# Variants of a minibinder against an HD-GYP domain-containing protein

The target was an HD-GYP domain-containing protein from Bacillota.

Target sequence: MFADLERHLNNTAAYAEIIGEKLDFSHSSLYNLVLSARLHDIGKSILKESILLKPGSLTEEEWAEIKKHPEIGCRIVQAMPGLSPIAEYILYHHERWDGKGYPRGLKGEKIPLISRIISIADSFDAMTSNRIYRKAMSREEAIAEIKRNAGTQFDPALVEICQEILINKILI

Starting binder sequence: MSKFEKVLKLLAKVVGYGIARPPKYGLEDFYKEATENAPEMYDSMKKAVKKAVDDYDNGKDMIV

Predicted structure:
Amino acid sequence: MFADLERHLNNTAAYAEIIGEKLDFSHSSLYNLVLSARLHDIGKSILKESILLKPGSLTEEEWAEIKKHPEIGCRIVQAMPGLSPIAEYILYHHERWDGKGYPRGLKGEKIPLISRIISIADSFDAMTSNRIYRKAMSREEAIAEIKRNAGTQFDPALVEICQEILINKILI
Amino acid sequence: MSKFEKVLKLLAKVVGYGIARPPKYGLEDFYKEATENAPEMYDSMKKAVKKAVDDYDNGKDMIV
């Protein structure tokens, strides 16, 4: 479980970096993006493994527990010297473009851009990675799913950029 | 490995990267280096992690 979390964080950071480069992020913005991606799920390290590893559907109470990880991660990071500027990006990485996310229900451009990028990269890694109870989608299937959720879960302008990158690029 | 140790290992690895150095070694080597060569940074990490774990275990509201 811990090794899977570390792998997920590294993969998400790699995808996020590609997106940030396409958007012509400055060196400092790209640095903050990559750091935020590497730390976005650190709050899961505190959660019970039985919930994180549970096969099948989670109860409402189990979901409420998992939904705490952005706030937990934000608290940890905010207390660290030099890392407080990225704490909000971690806090909001599960906000949805349509405002139906968590923890605050931010909508559209009220969600920090870095959080919107991490949201796409996070979902792409989750869909393209093998898990104990689910086989990975192909990249094409994952892109199609992300496109279906443009304007709801994901920033539609970012989805358009991401599909171009992921369709035309083999990760090196 | 305890939840405290898991969080601390991930933080130590990323702090090394975030302070402008990628880990030269595996995670365990970086963790050992941080404890021996940057004790104030490591104490800050321990304090932040302990507070977050305690707040969570005590059911405190995590909303910022």

All structures and outcomes described here were predicted computationally, and none has been tested by experiment.

## The second helix

The first mutant carried V49N in binder helix 2, where valine had only grazed target Ile76. It was predicted to bind more weakly than the starting design, which remained the baseline. The mutant could not be placed reliably on the target. Since the valine had made so little contact, it may have mattered more for the binder's own packing.

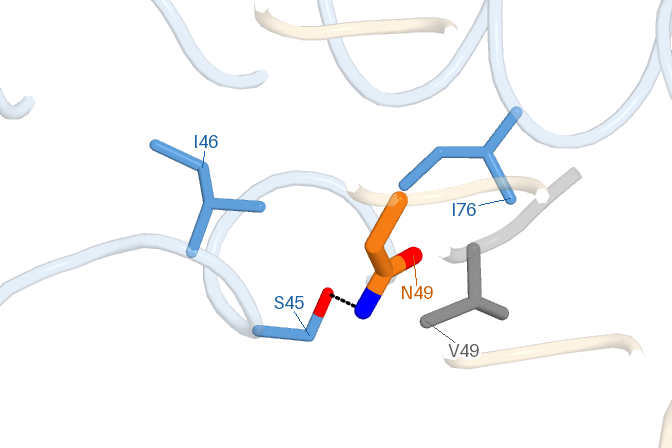
The V49N change, with the old side chain in gray, the new one in orange and target Ser45, Ile46 and Ile76 in blue. Throughout, dashed lines are the polar contacts of just the one model drawn; the text goes by what most predictions agree on, which may be fewer bonds.

D55S replaced a helix 2 aspartate that formed a salt bridge with target Arg75. The modelled interface deteriorated, and the change was dropped. No dependable binding geometry emerged, but the loss of a negative charge opposite the arginine was a plausible cause.

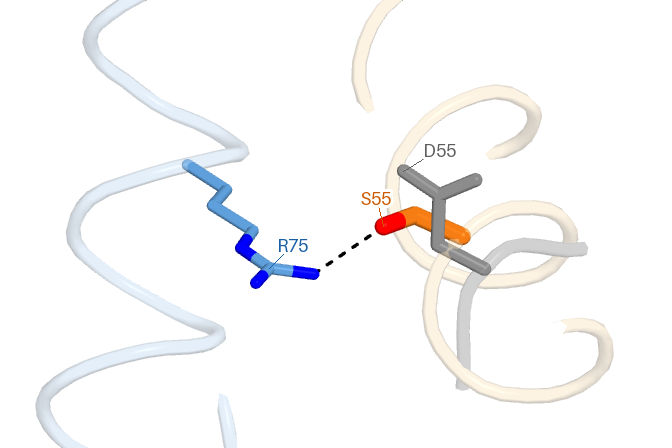
The D55S change beside target Arg75.

## The first helix

V14Q put glutamine in the middle of helix 1, where valine had rested against target Leu35 and Leu39. The predicted gain was large, and this mutant became the baseline. Binder Gln14 lay against target Leu9 and Arg38 and hydrogen-bonded to Asn10 and Arg38. The site apparently rewarded a side chain able to engage polar groups, which valine could not do.

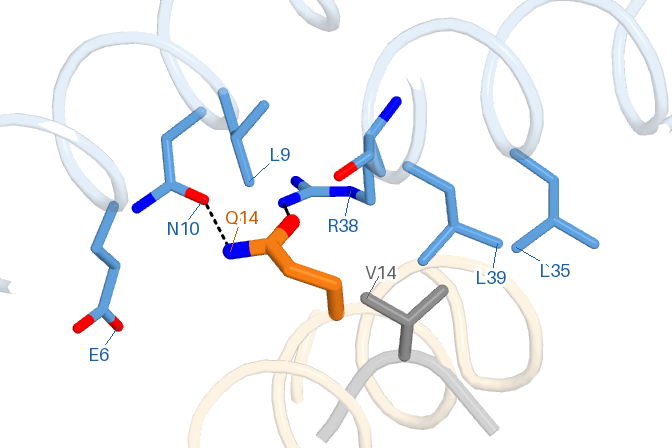
The V14Q change among target Leu9, Asn10, Leu35, Arg38 and Leu39.

Earlier in the same helix, V7T altered a valine that contacted target Phe2, Ser45 and Ile46. The change was predicted to strengthen binding and was kept. Binder Thr7 touched target Ile42, Ser45 and Ile46, and hydrogen-bonded to both the backbone and side chain of Ser45. Threonine has nearly the shape of valine, so it probably added polar bonding at little cost to the fit.

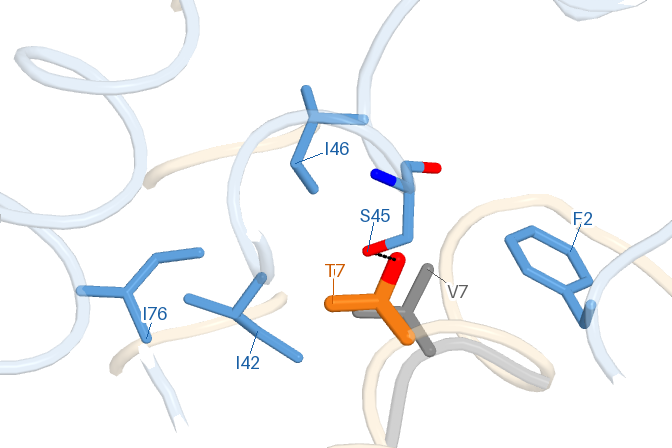
The V7T change with target Phe2, Ile42, Ser45 and Ile46.

## Side chains along both helices

Y56V shortened a helix 2 tyrosine that lay against target Ile46 and Leu47 and hydrogen-bonded to Glu65. The result was a predicted loss, so tyrosine stayed. Binder Val56 contacted target Ile46 and Ile72 but reached neither Leu47 nor Glu65, suggesting that the length of the ring and its hydroxyl were useful here.

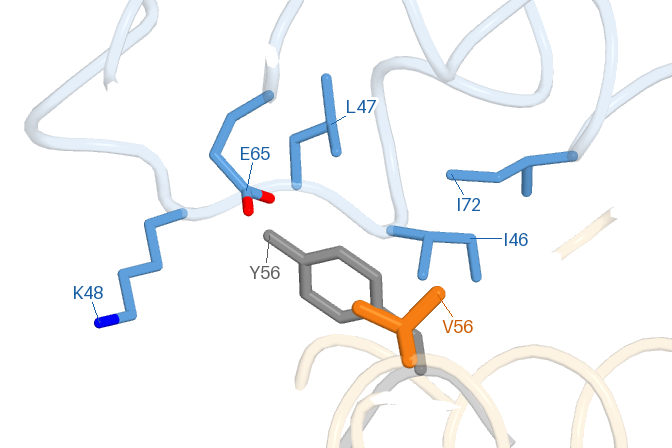
The Y56V change with target Ile46, Leu47, Glu65 and Ile72.

In helix 1, K13Q neutralized a lysine that was paired with target Glu6. Predicted binding was essentially unchanged, and the baseline was retained. Binder Gln13 only brushed target Phe2 and Glu6, while binder Lys9 and Leu10 gained contact with that phenylalanine. The salt bridge either contributed little or was offset by the new packing.

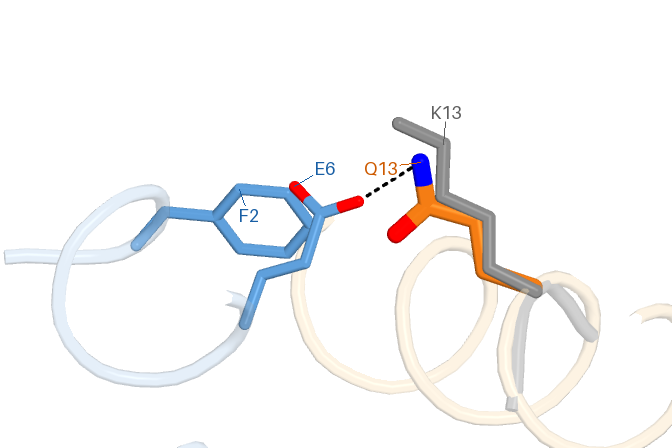
The K13Q change near target Phe2 and Glu6.

L10H introduced histidine at a helix 1 position where leucine had nestled among target Leu5, Glu6, Leu9 and Ile42. This mutant was predicted to bind much more weakly and was set aside. Binder His10 kept only a glancing contact with target Leu5, and binder Thr7 separated from target Ile42 and Ile46. A flat, polar ring seemed a poor match for this largely hydrophobic patch.

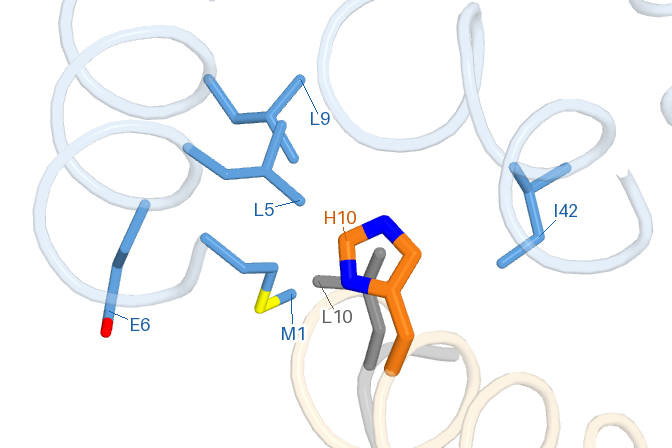
The L10H change among target Leu5, Glu6, Leu9 and Ile42.

A52G removed a helix 2 methyl group that sat against target Ile76. The modelled interface deteriorated sharply, and alanine was retained. Binder Gly52 scarcely met target Arg75 and Ile76, the binder shifted, and its Leu11 lost contact with target Met80. Glycine may both have left a gap and made the helix less stable.

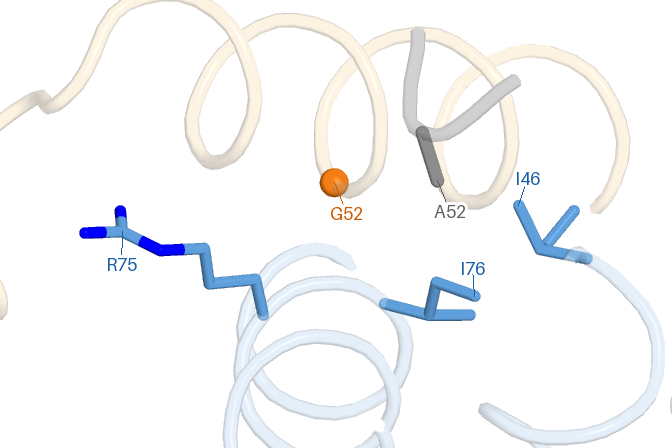
The A52G change with target Ile46, Arg75 and Ile76.

## The C-terminal loop and the helical faces

D61S lay in the binder's C-terminal loop, where aspartate had made a backbone hydrogen bond to target Arg75. It produced no clear predicted gain or loss and was not adopted. Binder Ser61 stayed only marginally in touch with the arginine, so the bond at this position appeared dispensable.

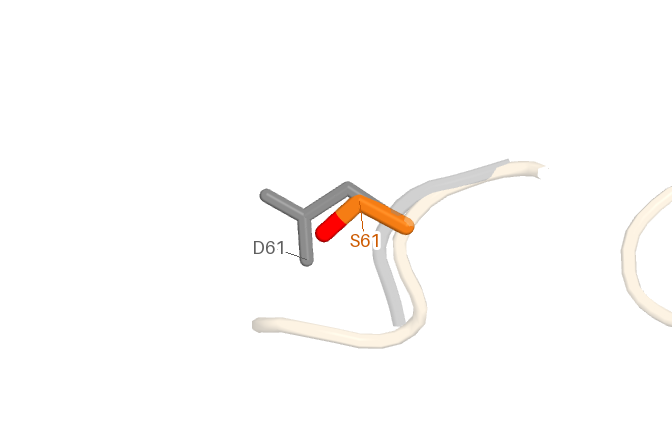
The D61S change, with no target residue near enough to be drawn.

Q14W placed tryptophan in helix 1, where glutamine had contacted target Leu9 and hydrogen-bonded to Asn10 and Arg38. The change was predicted to impair binding severely and was discarded. Binder Trp14 leaned on target Glu6, Asn10 and Arg38 without hydrogen bonding. The binder also moved, and its Thr7 lost the bond to the backbone of target Ser45. The ring was probably too bulky, and it did not replace the polar links.

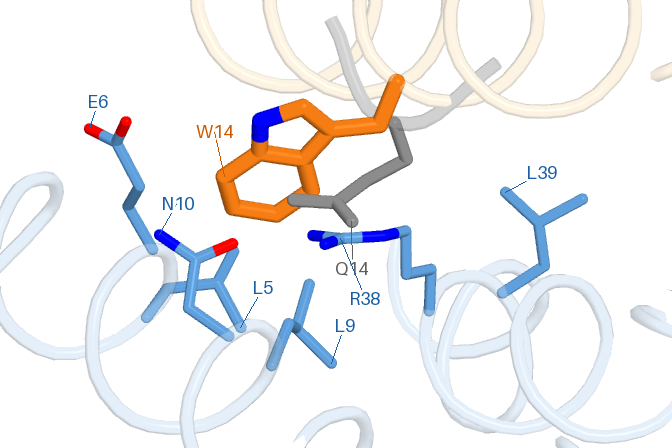
The Q14W change among target Glu6, Leu9, Asn10 and Arg38.

Back in the loop, I63S replaced an isoleucine that made little contact beyond skimming target Glu71. The modelled interface improved, making this mutant the baseline. Binder Ser63 formed a backbone hydrogen bond to target Arg75, and binder Val64 gained packing and a backbone hydrogen bond with target Glu71. Because these bonds ran through the main chain, serine may have helped by letting the loop settle against the target.

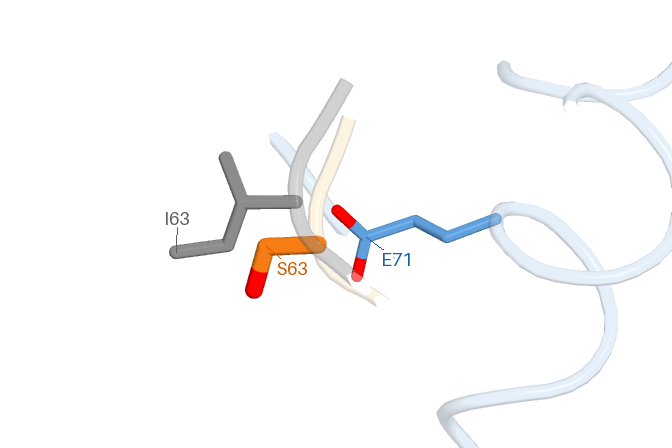
The I63S change beside target Glu71.

F30L exchanged a helix 2 phenylalanine, which touched target Tyr31, for leucine. Binding was predicted to stay about the same, and the baseline stood. Binder Leu30 had no consistent contact with the target, implying that this aromatic pairing had added little.

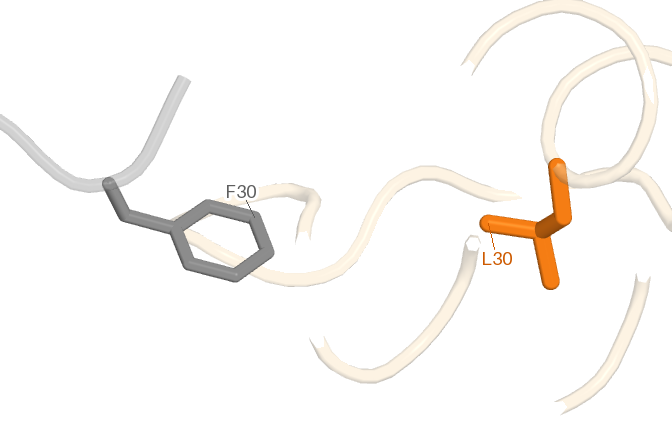
The F30L change, with the old binder superimposed on the new pose and no target residue near enough to be drawn.

Y56R substituted arginine for the helix 2 tyrosine, which in this baseline contacted target Ile46, Leu47, Glu65 and Ile72 and hydrogen-bonded to Glu65 and the Lys48 backbone. A large predicted loss followed, and the change was rejected. Binder Arg56 hardly reached target Ile46 and formed no salt bridge with target Glu65. Binder Lys3 and Thr7 also came away from that isoleucine. Together with Y56V, this suggested that neither a small hydrophobic group nor a long charged one could stand in for the tyrosine ring.

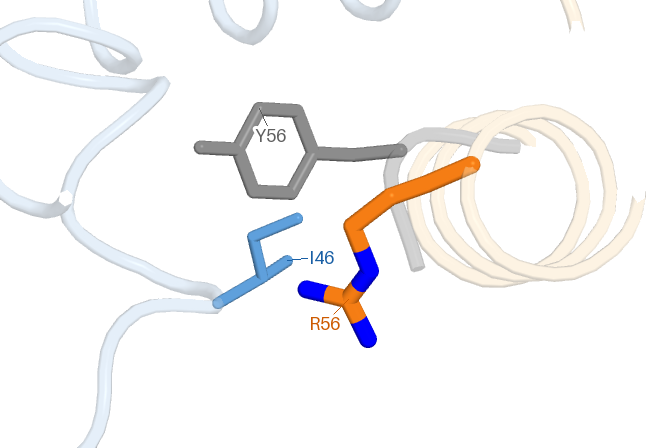
The Y56R change near target Ile46, with the old binder superimposed on the new pose.

## The central and C-terminal turns of helix 1

Y17K replaced a helix 1 tyrosine that rested on target Arg38. The mutant was predicted to bind more tightly and became the baseline. Binder Lys17 lay along target Asn10 and Arg38, and binder Gly18 and Pro23 engaged target Tyr31, although binder Gln14 lost its hydrogen bond to the arginine. Charge did not readily explain a lysine being favored beside an arginine; the slimmer side chain may instead have let this part of the helix sit closer.

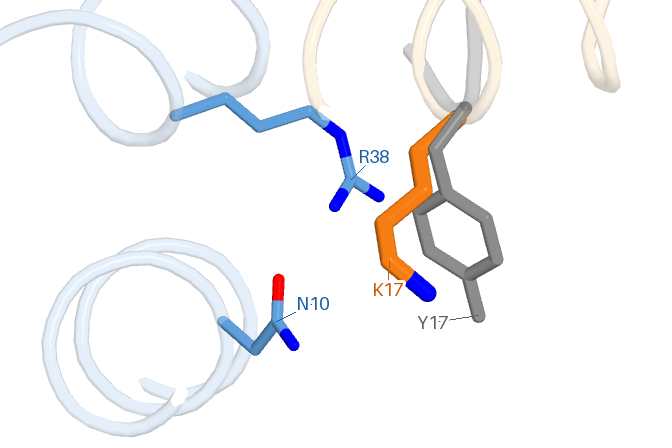
The Y17K change with target Asn10 and Arg38.

Q14N removed one methylene from the glutamine that touched target Leu9 and Arg38 and hydrogen-bonded to Asn10. This was predicted to weaken binding greatly, so glutamine was kept. Binder Asn14 contacted only target Leu9, the binder changed position, and the salt bridge between its Lys6 and target Glu49 disappeared. On a shorter stem, the amide presumably could not line up with a hydrogen-bonding partner.

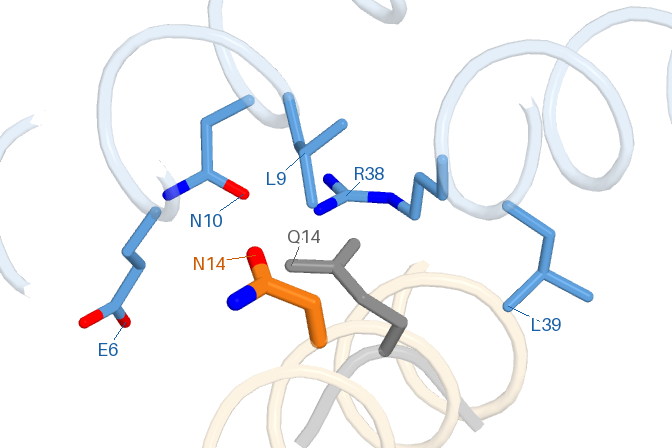
The Q14N change among target Leu9, Asn10 and Arg38.

G18S added a small side chain to a helix 1 glycine whose backbone hydrogen-bonded to target Tyr31. The modelled interface was about as good as before, and the change was not carried forward. Binder Ser18 preserved the backbone bond and also bonded to the tyrosine through its hydroxyl. The added bond may merely have repaid the cost of taking that hydroxyl out of water.

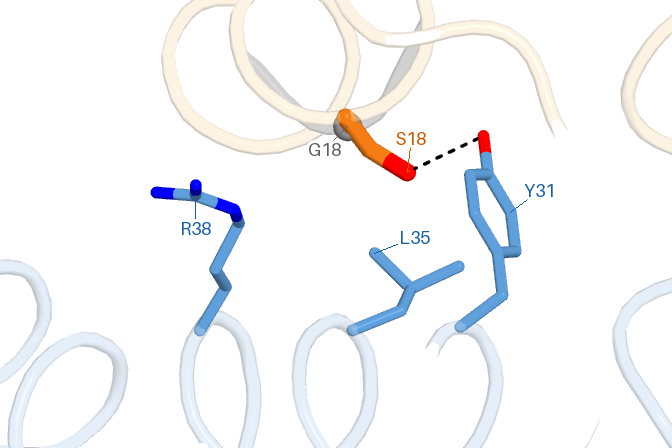
The G18S change with target Tyr31, Leu35 and Arg38.

One turn further along, R21K changed an arginine that formed a salt bridge with target Glu17. Predicted binding held steady, and arginine remained in the baseline. Binder Lys21 made the same bridge, indicating that either positive side chain could serve.

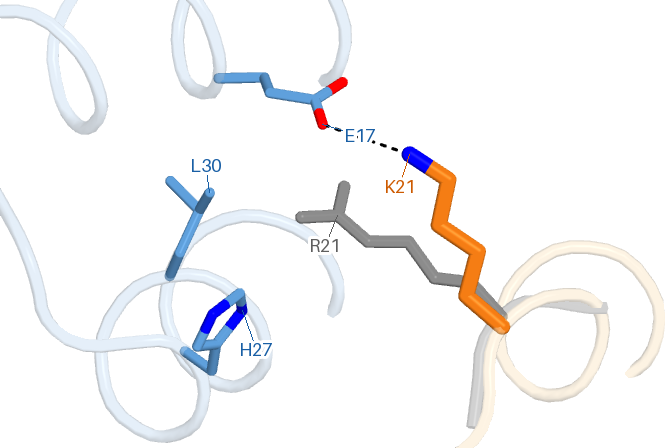
The R21K change with target Glu17, His27 and Leu30.

P22L replaced a helix 1 proline at the fringe of target His27 and Tyr31. The change was predicted to improve binding and joined the baseline. Binder Leu22 settled onto target Tyr31, which binder Gly18 and Pro23 released, and binder Gln14 regained its hydrogen bond to target Arg38. Leucine probably offered the ring more hydrophobic surface, and removing a proline may also have relaxed the helix.

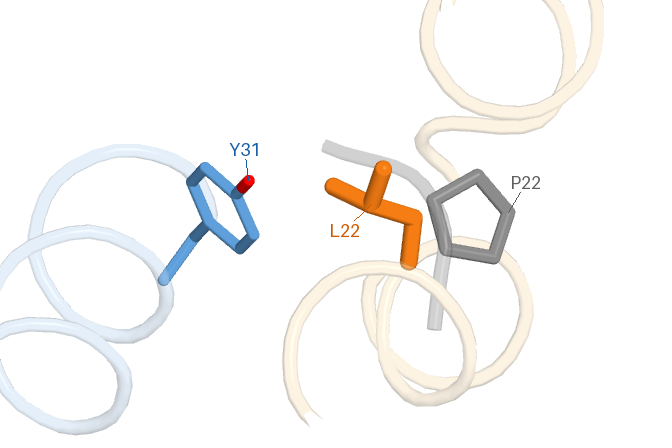
The P22L change beside target Tyr31.

Q14S put serine in place of the glutamine, which again contacted target Leu9 and hydrogen-bonded to Asn10 and Arg38. The mutant was predicted to bind about as tightly as the baseline and was not adopted. Binder Ser14 touched target Arg38 and Leu39 and hydrogen-bonded to the arginine's backbone. Hydrogen bonding therefore seemed to matter more than length here: glutamine and serine each found a partner, whereas valine, tryptophan and asparagine did not.

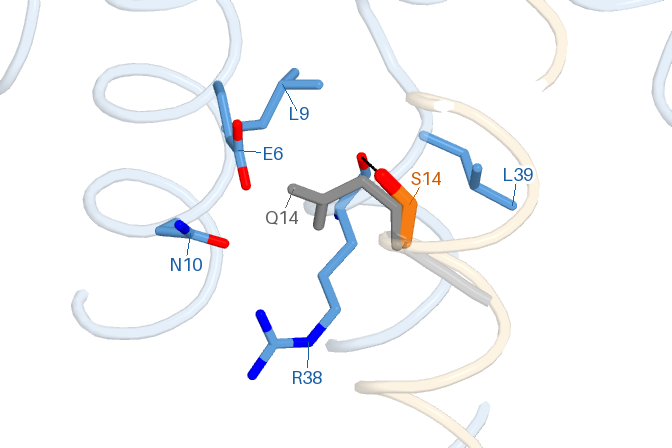
The Q14S change among target Leu9, Asn10, Arg38 and Leu39.

## The interface as a whole

The best design combined V7T, V14Q, Y17K, P22L and I63S. It was predicted to bind much more tightly than the starting design, and its interface was modelled with confidence.

Final binder sequence: MSKFEKTLKLLAKQVGKGIARLPKYGLEDFYKEATENAPEMYDSMKKAVKKAVDDYDNGKDMSV

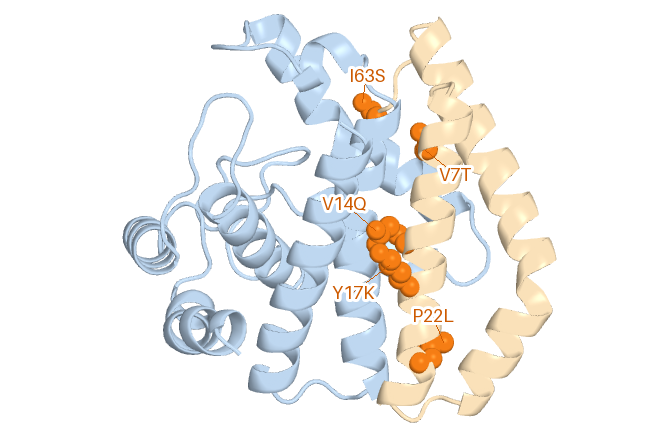
The final complex, with the target in pale blue, the binder in pale orange and side chains that differ from the start as orange spheres.

On binder helix 1, the predictions favored hydrophobic packing flanked by well-placed hydrogen bonds. Position 10 suited leucine, set against target Leu5, Leu9 and Ile42, and position 7 suited threonine, bonded to target Ser45. Position 14 called for a polar side chain with the geometry to bond to target Asn10 or Arg38, which glutamine and serine both had. Further along, lysine was preferred to tyrosine at position 17, and leucine to proline at position 22, opposite target Tyr31.

On binder helix 2, the favored residues were alanine at position 52 against target Ile76, aspartate at 55 opposite target Arg75, and tyrosine at 56 spanning target Ile46, Leu47 and Glu65. In the loop, serine was preferred to isoleucine at position 63, accompanied by backbone bonds from the loop to target Glu71 and Arg75. Binder positions 13, 18, 21, 30 and 61 each tolerated the one change tried.

The predictions argued most strongly against histidine at binder position 10, valine, tryptophan or asparagine at 14, glycine at 52 and arginine at 56. Asparagine at 49, serine at 55 and valine at 56 were also disfavored.